A binder for small ribosomal subunit protein bS6, here from the FCB group, faces a mixed chemical problem. The site sets greasy and aromatic side chains on β-strands among charged groups and loops. Covering the greasy parts sheds water favorably, but any polar group buried along the way needs a new partner.

The target sequence: MRTYETVLIWNSSLSEAELKAETGKVQQIVTDGDAELLGLDDWGRRQLAYPISKENEGVYHIVHWKGKTSVKDAIDKMLRINENCLRHLTLRQDRNTRMGSSNKPQAAQAGE

The starting binder, a nanobody: EVQLVESGGGLVQAGGSLRLSCVASGITLENTLIAWYRQPPGNERDWVATILGEQTRYADSVKGRFTVSRDNAKNTLYLQMNSLEPEDTATYYCWDFELEIWGQGTLVTVSS

Predicted starting complex, target first:
Amino acid sequence: MRTYETVLIWNSSLSEAELKAETGKVQQIVTDGDAELLGLDDWGRRQLAYPISKENEGVYHIVHWKGKTSVKDAIDKMLRINENCLRHLTLRQDRNTRMGSSNKPQAAQAGE
Amino acid sequence: EVQLVESGGGLVQAGGSLRLSCVASGITLENTLIAWYRQPPGNERDWVATILGEQTRYADSVKGRFTVSRDNAKNTLYLQMNSLEPEDTATYYCWDFELEIWGQGTLVTVSS
Repeated sequence: MRTYETVLIWNSSLSEAELKAETGKVQQIVTDGDAELLGLDDWGRRQLAYPISKENEGVYHIVHWKGKTSVKDAIDKMLRINENCLRHLTLRQDRNTRMGSSNKPQAAQAGE
Repeated sequence: EVQLVESGGGLVQAGGSLRLSCVASGITLENTLIAWYRQPPGNERDWVATILGEQTRYADSVKGRFTVSRDNAKNTLYLQMNSLEPEDTATYYCWDFELEIWGQGTLVTVSS
């Protein structure tokens, strides 16, 4: 079990109901898997620093969850084909060994 | 024309400190999701730290030792690295999530 953060930029044309539905798909994959939903950060609508698919705005959500790689793969698979998702990246956090460890984090890579 | 250029790497003794810079051109770093990654020799890239608006997030292995910051007037992202250990040896990259671009990297070597 590892802690993950899925960072999302949604199309700004989505209504609040549609945004909840889109993020709900990610949350549902987490709860349907053997995984734990830890929370959601809603950073809101913001101007993008550079246009994505001709969009100058997007909606940032961050889903915090804990689970196995199979759940990460399922989330990434759904987002890859999701037309409302302008960008996504799932970040794997290090194991929490801070309390007296010299152990170092496992490698993590950005998905494409 | 859009570039991210890292600098500040070098050779340092264990327990030492370094500050890395990531200077952006062709894009404004204000209010965009920017991250530091590192790639240890022969390994995959690991996530290190993220700055998103006023929020910062860190990998567990670097919490309390590394601090990310942004100087909007200089369009520059910083990574202050303290209490360095040999396992922090890596090429460090900055990454812009919205543009999906990497810098060229800067090498940090921590000798024991």

Residues are numbered sequentially along each chain, not by an antibody scheme. All structures here, and every verdict on binding, come from computation rather than measurement. Each round mutates the template, the best binder so far, and is compared with it.

## Round 1

Q: If you try I27Y+G53S+A59H+E98G in the binder, what outcome would you anticipate?

A: A predicted decline, with no reliable pose. The template's E98, in CDR3, lies against target L48 and hydrogen-bonds to target Y60 and the A49 backbone. Glycine cannot supply those side-chain contacts, a plausible cost, though the other mutations may contribute.

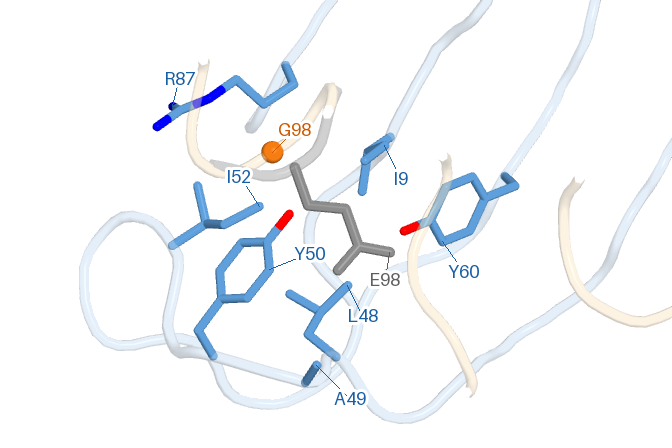
E98G near target L48, A49, Y60 and R87, with the old side chain gray, the new one orange and target residues blue. Dashes in these pictures mark polar contacts in a single prediction; the text goes by what most predictions agree on, which may be fewer bonds.

## Round 2

Q: After T28I+N31L+T32L+E98Q, does the binder bind more or less avidly?

A: Less avidly, the prediction suggests. Three polar CDR1 residues that only graze target Q47 or A49 turn greasy, while position 98 loses its charge. No dependable pose emerges to show which change matters.

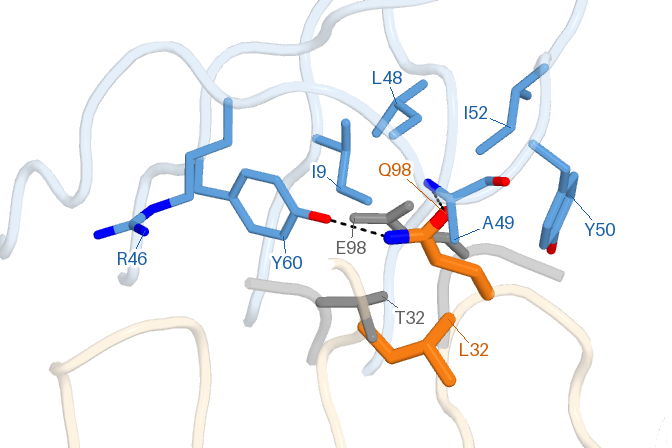
E98Q and T32L near target L48, A49 and Y60.

## Round 3

Q: If the template acquires N31L+T50F+E98Q+E100Q, which way does binding move?

A: Sharply upward, by prediction, and the pose shifts. Where N31 made only glancing contact, L31 rests on target Q47 and A49 and pairs backbones with A49. In CDR2, F50 covers target W43 and L91, whereas threonine merely brushed L91.

Q98 keeps glutamate's contacts and adds target I52 and a hydrogen bond to the Y50 backbone. Its amide can donate as well as accept hydrogen bonds, which may suit this partly greasy spot. Q100 gives up a salt bridge to target R87. No mutation earns individual credit, and all four enter the template.

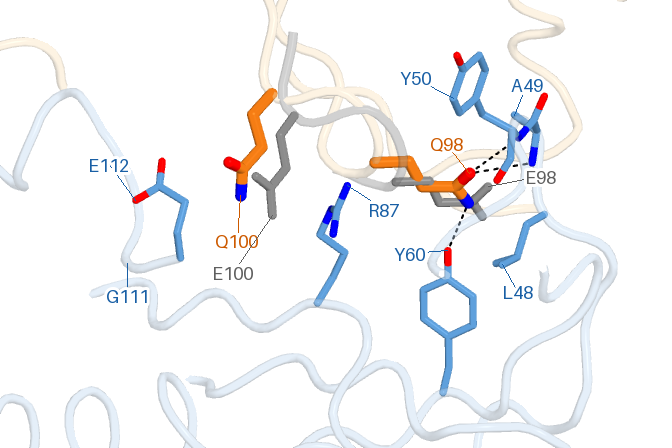
E98Q and E100Q near target A49, Y50, Y60 and R87.

## Round 4

Q: Is binding enhanced by the Q100H variant?

A: No, predicted binding is essentially unaltered. Both side chains only skim target R87, so this CDR3 position seems to contribute little. The template keeps Q100.

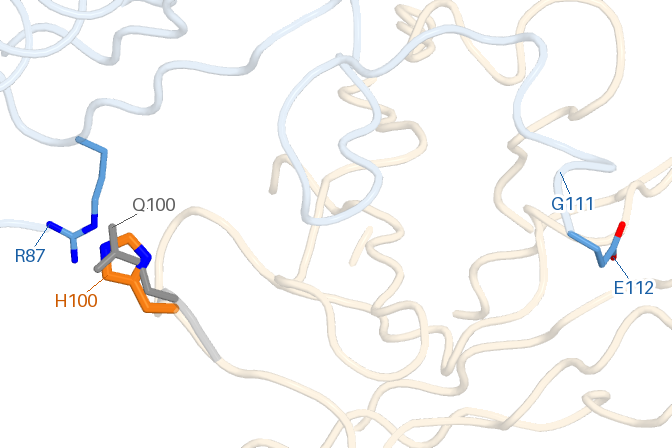
Q100H near target R87, G111 and E112.

## Round 5

Q: How's binding affected by Q98F?

A: Negatively, in the model. The ring packs against target I9, L48, A49 and Y60, but the hydrogen bonds to target A49, Y50, Y60 and R87 disappear. Greasy contact apparently cannot replace that polar network.

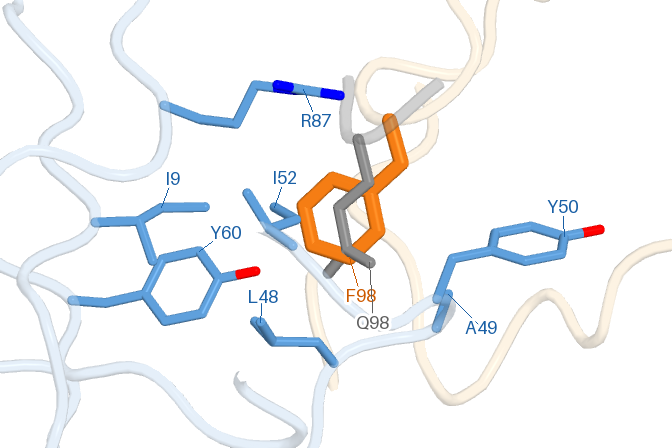
Q98F among target I9, L48, A49 and Y60.

## Round 6

Q: How does F50M+L52I+Y58F+Q100W change affinity?

A: It probably lowers it a great deal, going by the prediction. Yet M50 still meets target W43 and L91, I52 still meets target W43, R46 and Y60, and F58 keeps a backbone bond to target Q93. W100 remains peripheral. The contacts leave this loss largely unexplained.

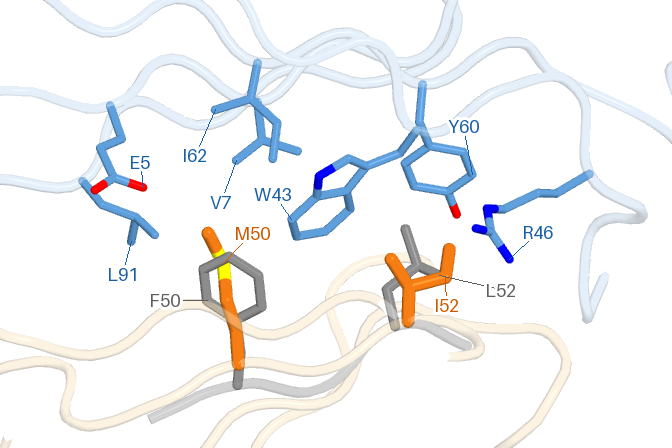
L52I and F50M near target W43, R46, Y60 and L91.

## Round 7

Q: What would you anticipate from trying F97Y?

A: A steep predicted decline. In CDR3, F97 nestles among target V7, I9, Y60, R87, H88 and L89. Tyrosine keeps these neighbors and adds hydrogen bonds to the target backbone, but the pose shifts and binder D60 and S61 lose bonds to target Q93 and D94. The pocket may accept a hydroxyl only at the expense of the wider fit.

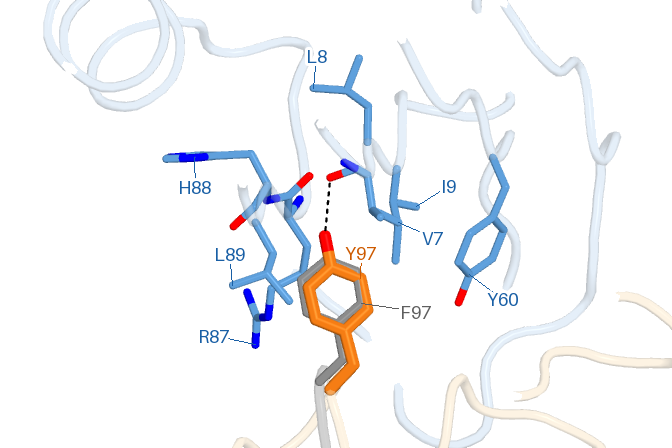
F97Y among target V7, I9, R87, H88 and L89.

## Round 8

Q: After I27N+L31Q+R57K+Q98N, is binding more or less avid?

A: Much less avid, as modelled, and the pose moves. N27 lets go of target A49, and Q31 loses target Q47, while K57 preserves a salt bridge to target D41. N98, one carbon shorter than glutamine, no longer reaches target L48, I52 or the A49 and Y50 backbone. Several of these losses could add up.

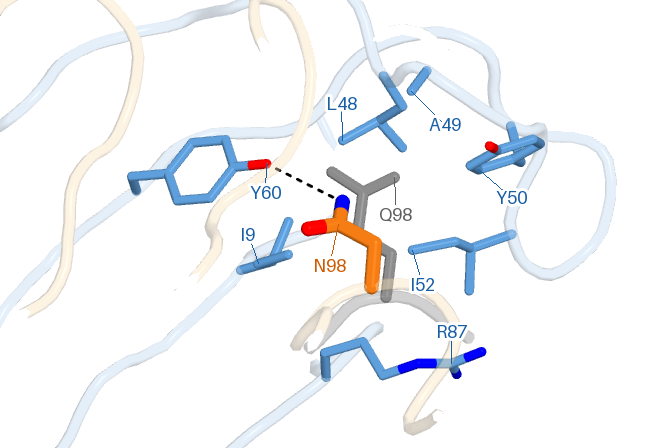
Q98N near target L48, A49, Y50, I52 and Y60.

## Round 9

Q: Suppose the template acquires T32L. Which direction does binding go?

A: Far downward, by computation. Leucine presses on target A49, which threonine only grazed, but the pose shifts and neighboring binder L31 loses its backbone bond to A49. The extra bulk seems to pry that pairing apart, and may also have hurt in round 2.

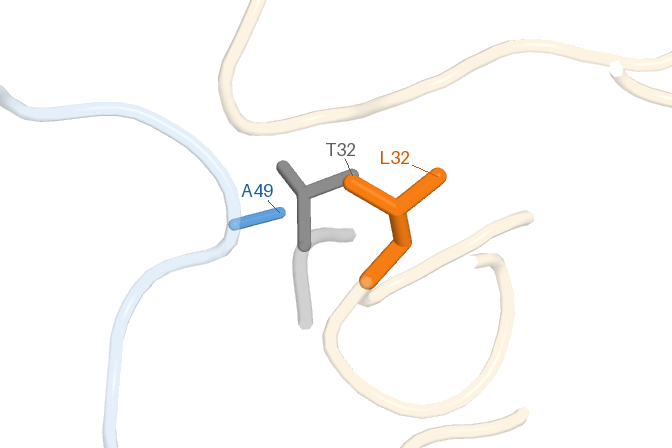
T32L beside target A49.

## Round 10

Q: Does L31S+T32L+R57P+Y58F enhance binding?

A: No, predicted binding is greatly diminished, and no pose is trustworthy. T32L is already costly alone. Serine also removes the bulk that covered target Q47 and A49, and proline can't reproduce R57's salt bridge to target D41.

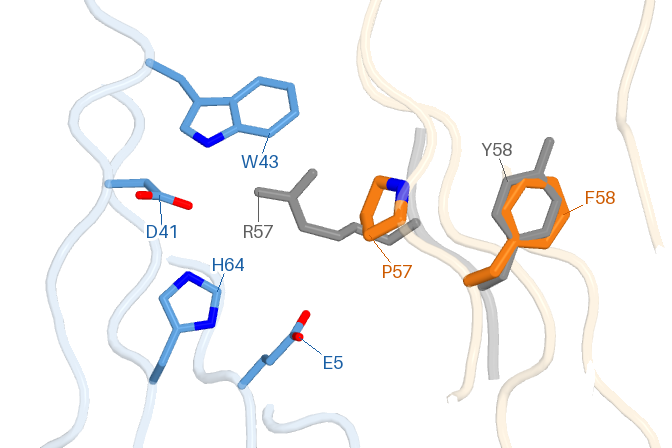
R57P and Y58F, with target E5, D41, W43 and H64.

## Round 11

Q: How's binding affected by Q55H?

A: Positively, according to the model. Like glutamine, this CDR2 histidine lies against target W43, but it adds a hydrogen bond to target R46. A ring with polar nitrogens plausibly suits both neighbors. The pose adjusts, and binder D60 gains a hydrogen bond to target Q93. H55 joins the template.

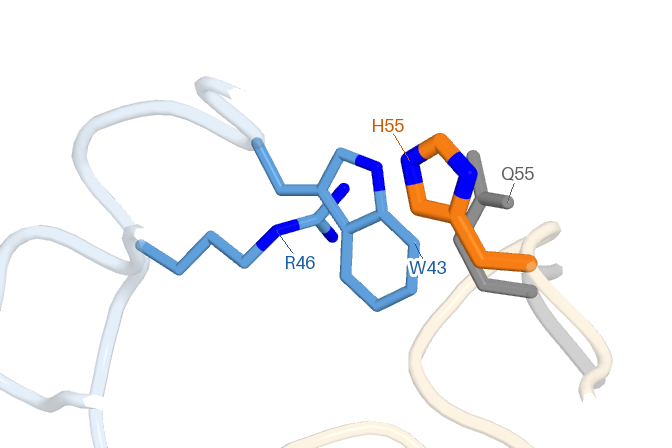
Q55H beside target W43 and R46.

## Round 12

Q: How does A59I change affinity?

A: It is predicted to raise it. Alanine, in CDR2, hardly reaches target Q93, whereas isoleucine packs against target D94. Even a charged residue offers carbon to lean on, and the larger side chain probably fills spare room. I59 is carried forward.

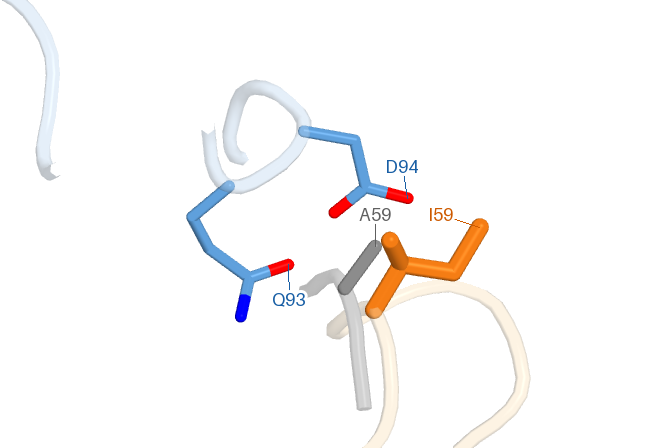
A59I beside target Q93 and D94.

## Round 13

Q: If you try L31P+L33K+F50V+R57G, what would you expect?

A: A large predicted decline, without a credible pose. Proline lacks a backbone NH and could upset the pairing with target A49, while lysine brings charge near target V7. Valine shrinks the cover over target W43 and L91, and glycine removes a salt bridge, by now to target E5. Any of these might be responsible.

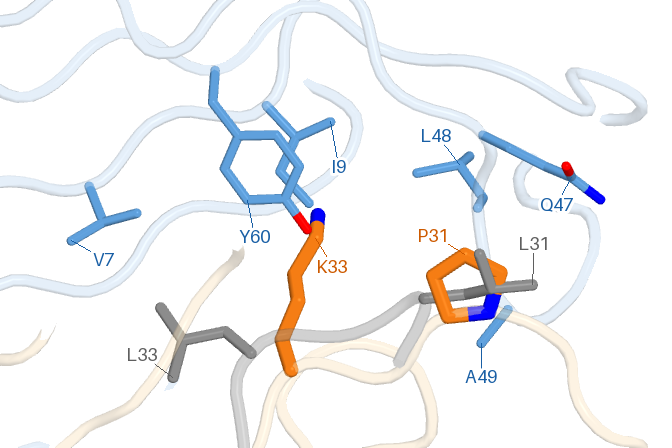
L31P and L33K overlaid on the template's pose, near target V7, Q47, A49 and Y60.

## Round 14

Q: After Y58R, does the binder hold on more or less avidly?

A: Apparently neither, as predicted binding looks unchanged. Both residues bond to target Q93 through their backbone, which likely explains why the side chain matters so little. Y58 stays.

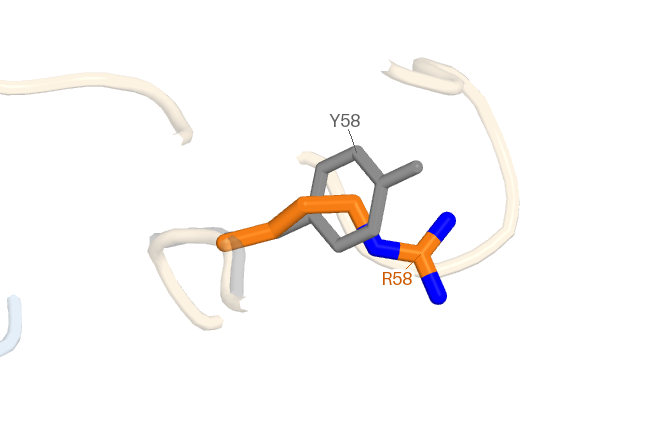
Y58R, with no target residue near enough to draw.

## Round 15

Q: If the template took on L31W, where would binding move?

A: Probably nowhere, since the prediction stays flat. Tryptophan repeats leucine's packing on target Q47 and A49 and keeps the backbone bond. The larger ring seems to fit without finding new partners, so L31 remains.

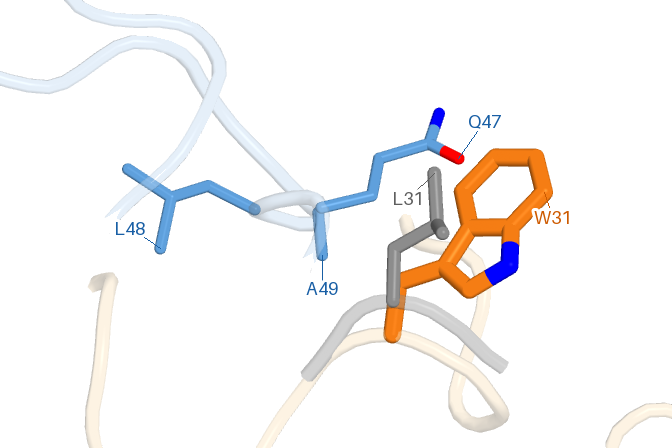
L31W near target Q47, L48 and A49.

## Round 16

Q: Is binding enhanced by F50L?

A: No, it is computed to be about the same. Leucine holds on to target W43 but loses target L91, while binder D46 gains a salt bridge to target R92. These changes may offset each other. The template keeps F50.

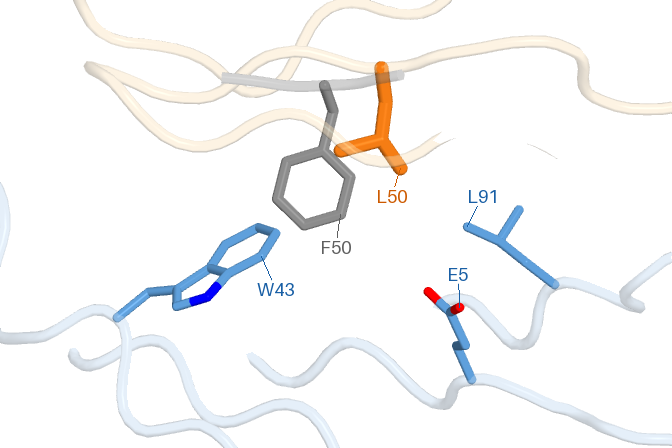
F50L near target E5, W43 and L91.

## Round 17

Q: How's binding affected by L31R+Y58D+F97H+Q98R?

A: Very negatively, the model suggests, and it finds no convincing pose. Histidine makes the occupant of the greasy pocket more polar, and arginine puts a long, charged chain where Q98 bonded to the target. Both are plausible culprits, but neither is separated from the two other new charges.

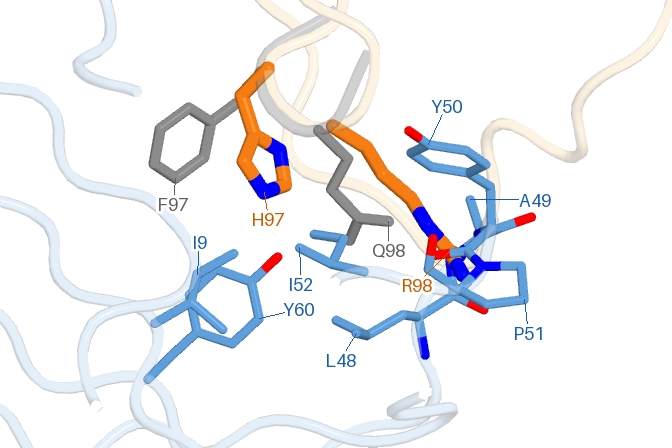
Q98R and F97H overlaid on the template's pose, near target I9, L48, A49 and Y60.

## What this target wants

The best design comes from round 12. It carries N31L+T50F+Q55H+A59I+E98Q+E100Q and is predicted to bind far better than the start, with a confidently modelled interface.

Its sequence: EVQLVESGGGLVQAGGSLRLSCVASGITLELTLIAWYRQPPGNERDWVAFILGEHTRYIDSVKGRFTVSRDNAKNTLYLQMNSLEPEDTATYYCWDFQLQIWGQGTLVTVSS

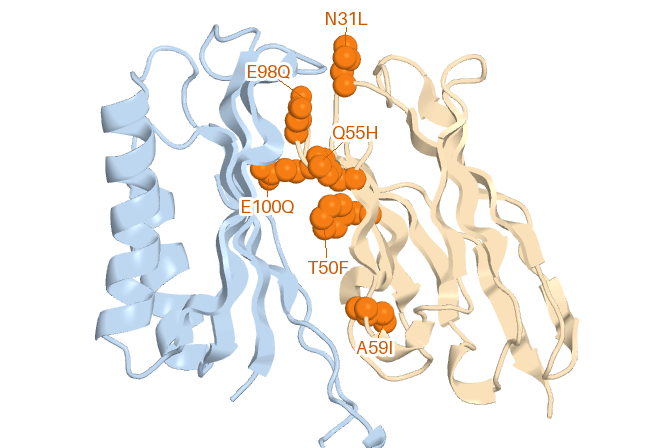
The final complex, with the target pale blue, the binder pale orange and side chains that differ from the start as orange spheres.

The predictions favor a CDR3 that pairs greasy packing with well-placed polar groups. Binder position 97 prefers phenylalanine to tyrosine in the pocket around target V7, I9 and L89. Position 98 suits glutamine, which reaches target Y60 and the A49 backbone.

In CDR1, they favor leucine or tryptophan at 31, with its backbone paired to target A49, and the smaller threonine over leucine at 32. In CDR2, they favor phenylalanine or leucine at 50 against target W43, histidine at 55 beside target R46, and isoleucine at 59 against target D94. Binder L52 and R57 also contact the target, though neither is tested alone. Positions 58 and 100 tolerate the single swaps tried.

The changes to avoid, on these predictions, are a hydroxyl at 97, leucine's bulk at 32 and lost hydrogen bonding at 98. Each brings new contacts while costing existing ones.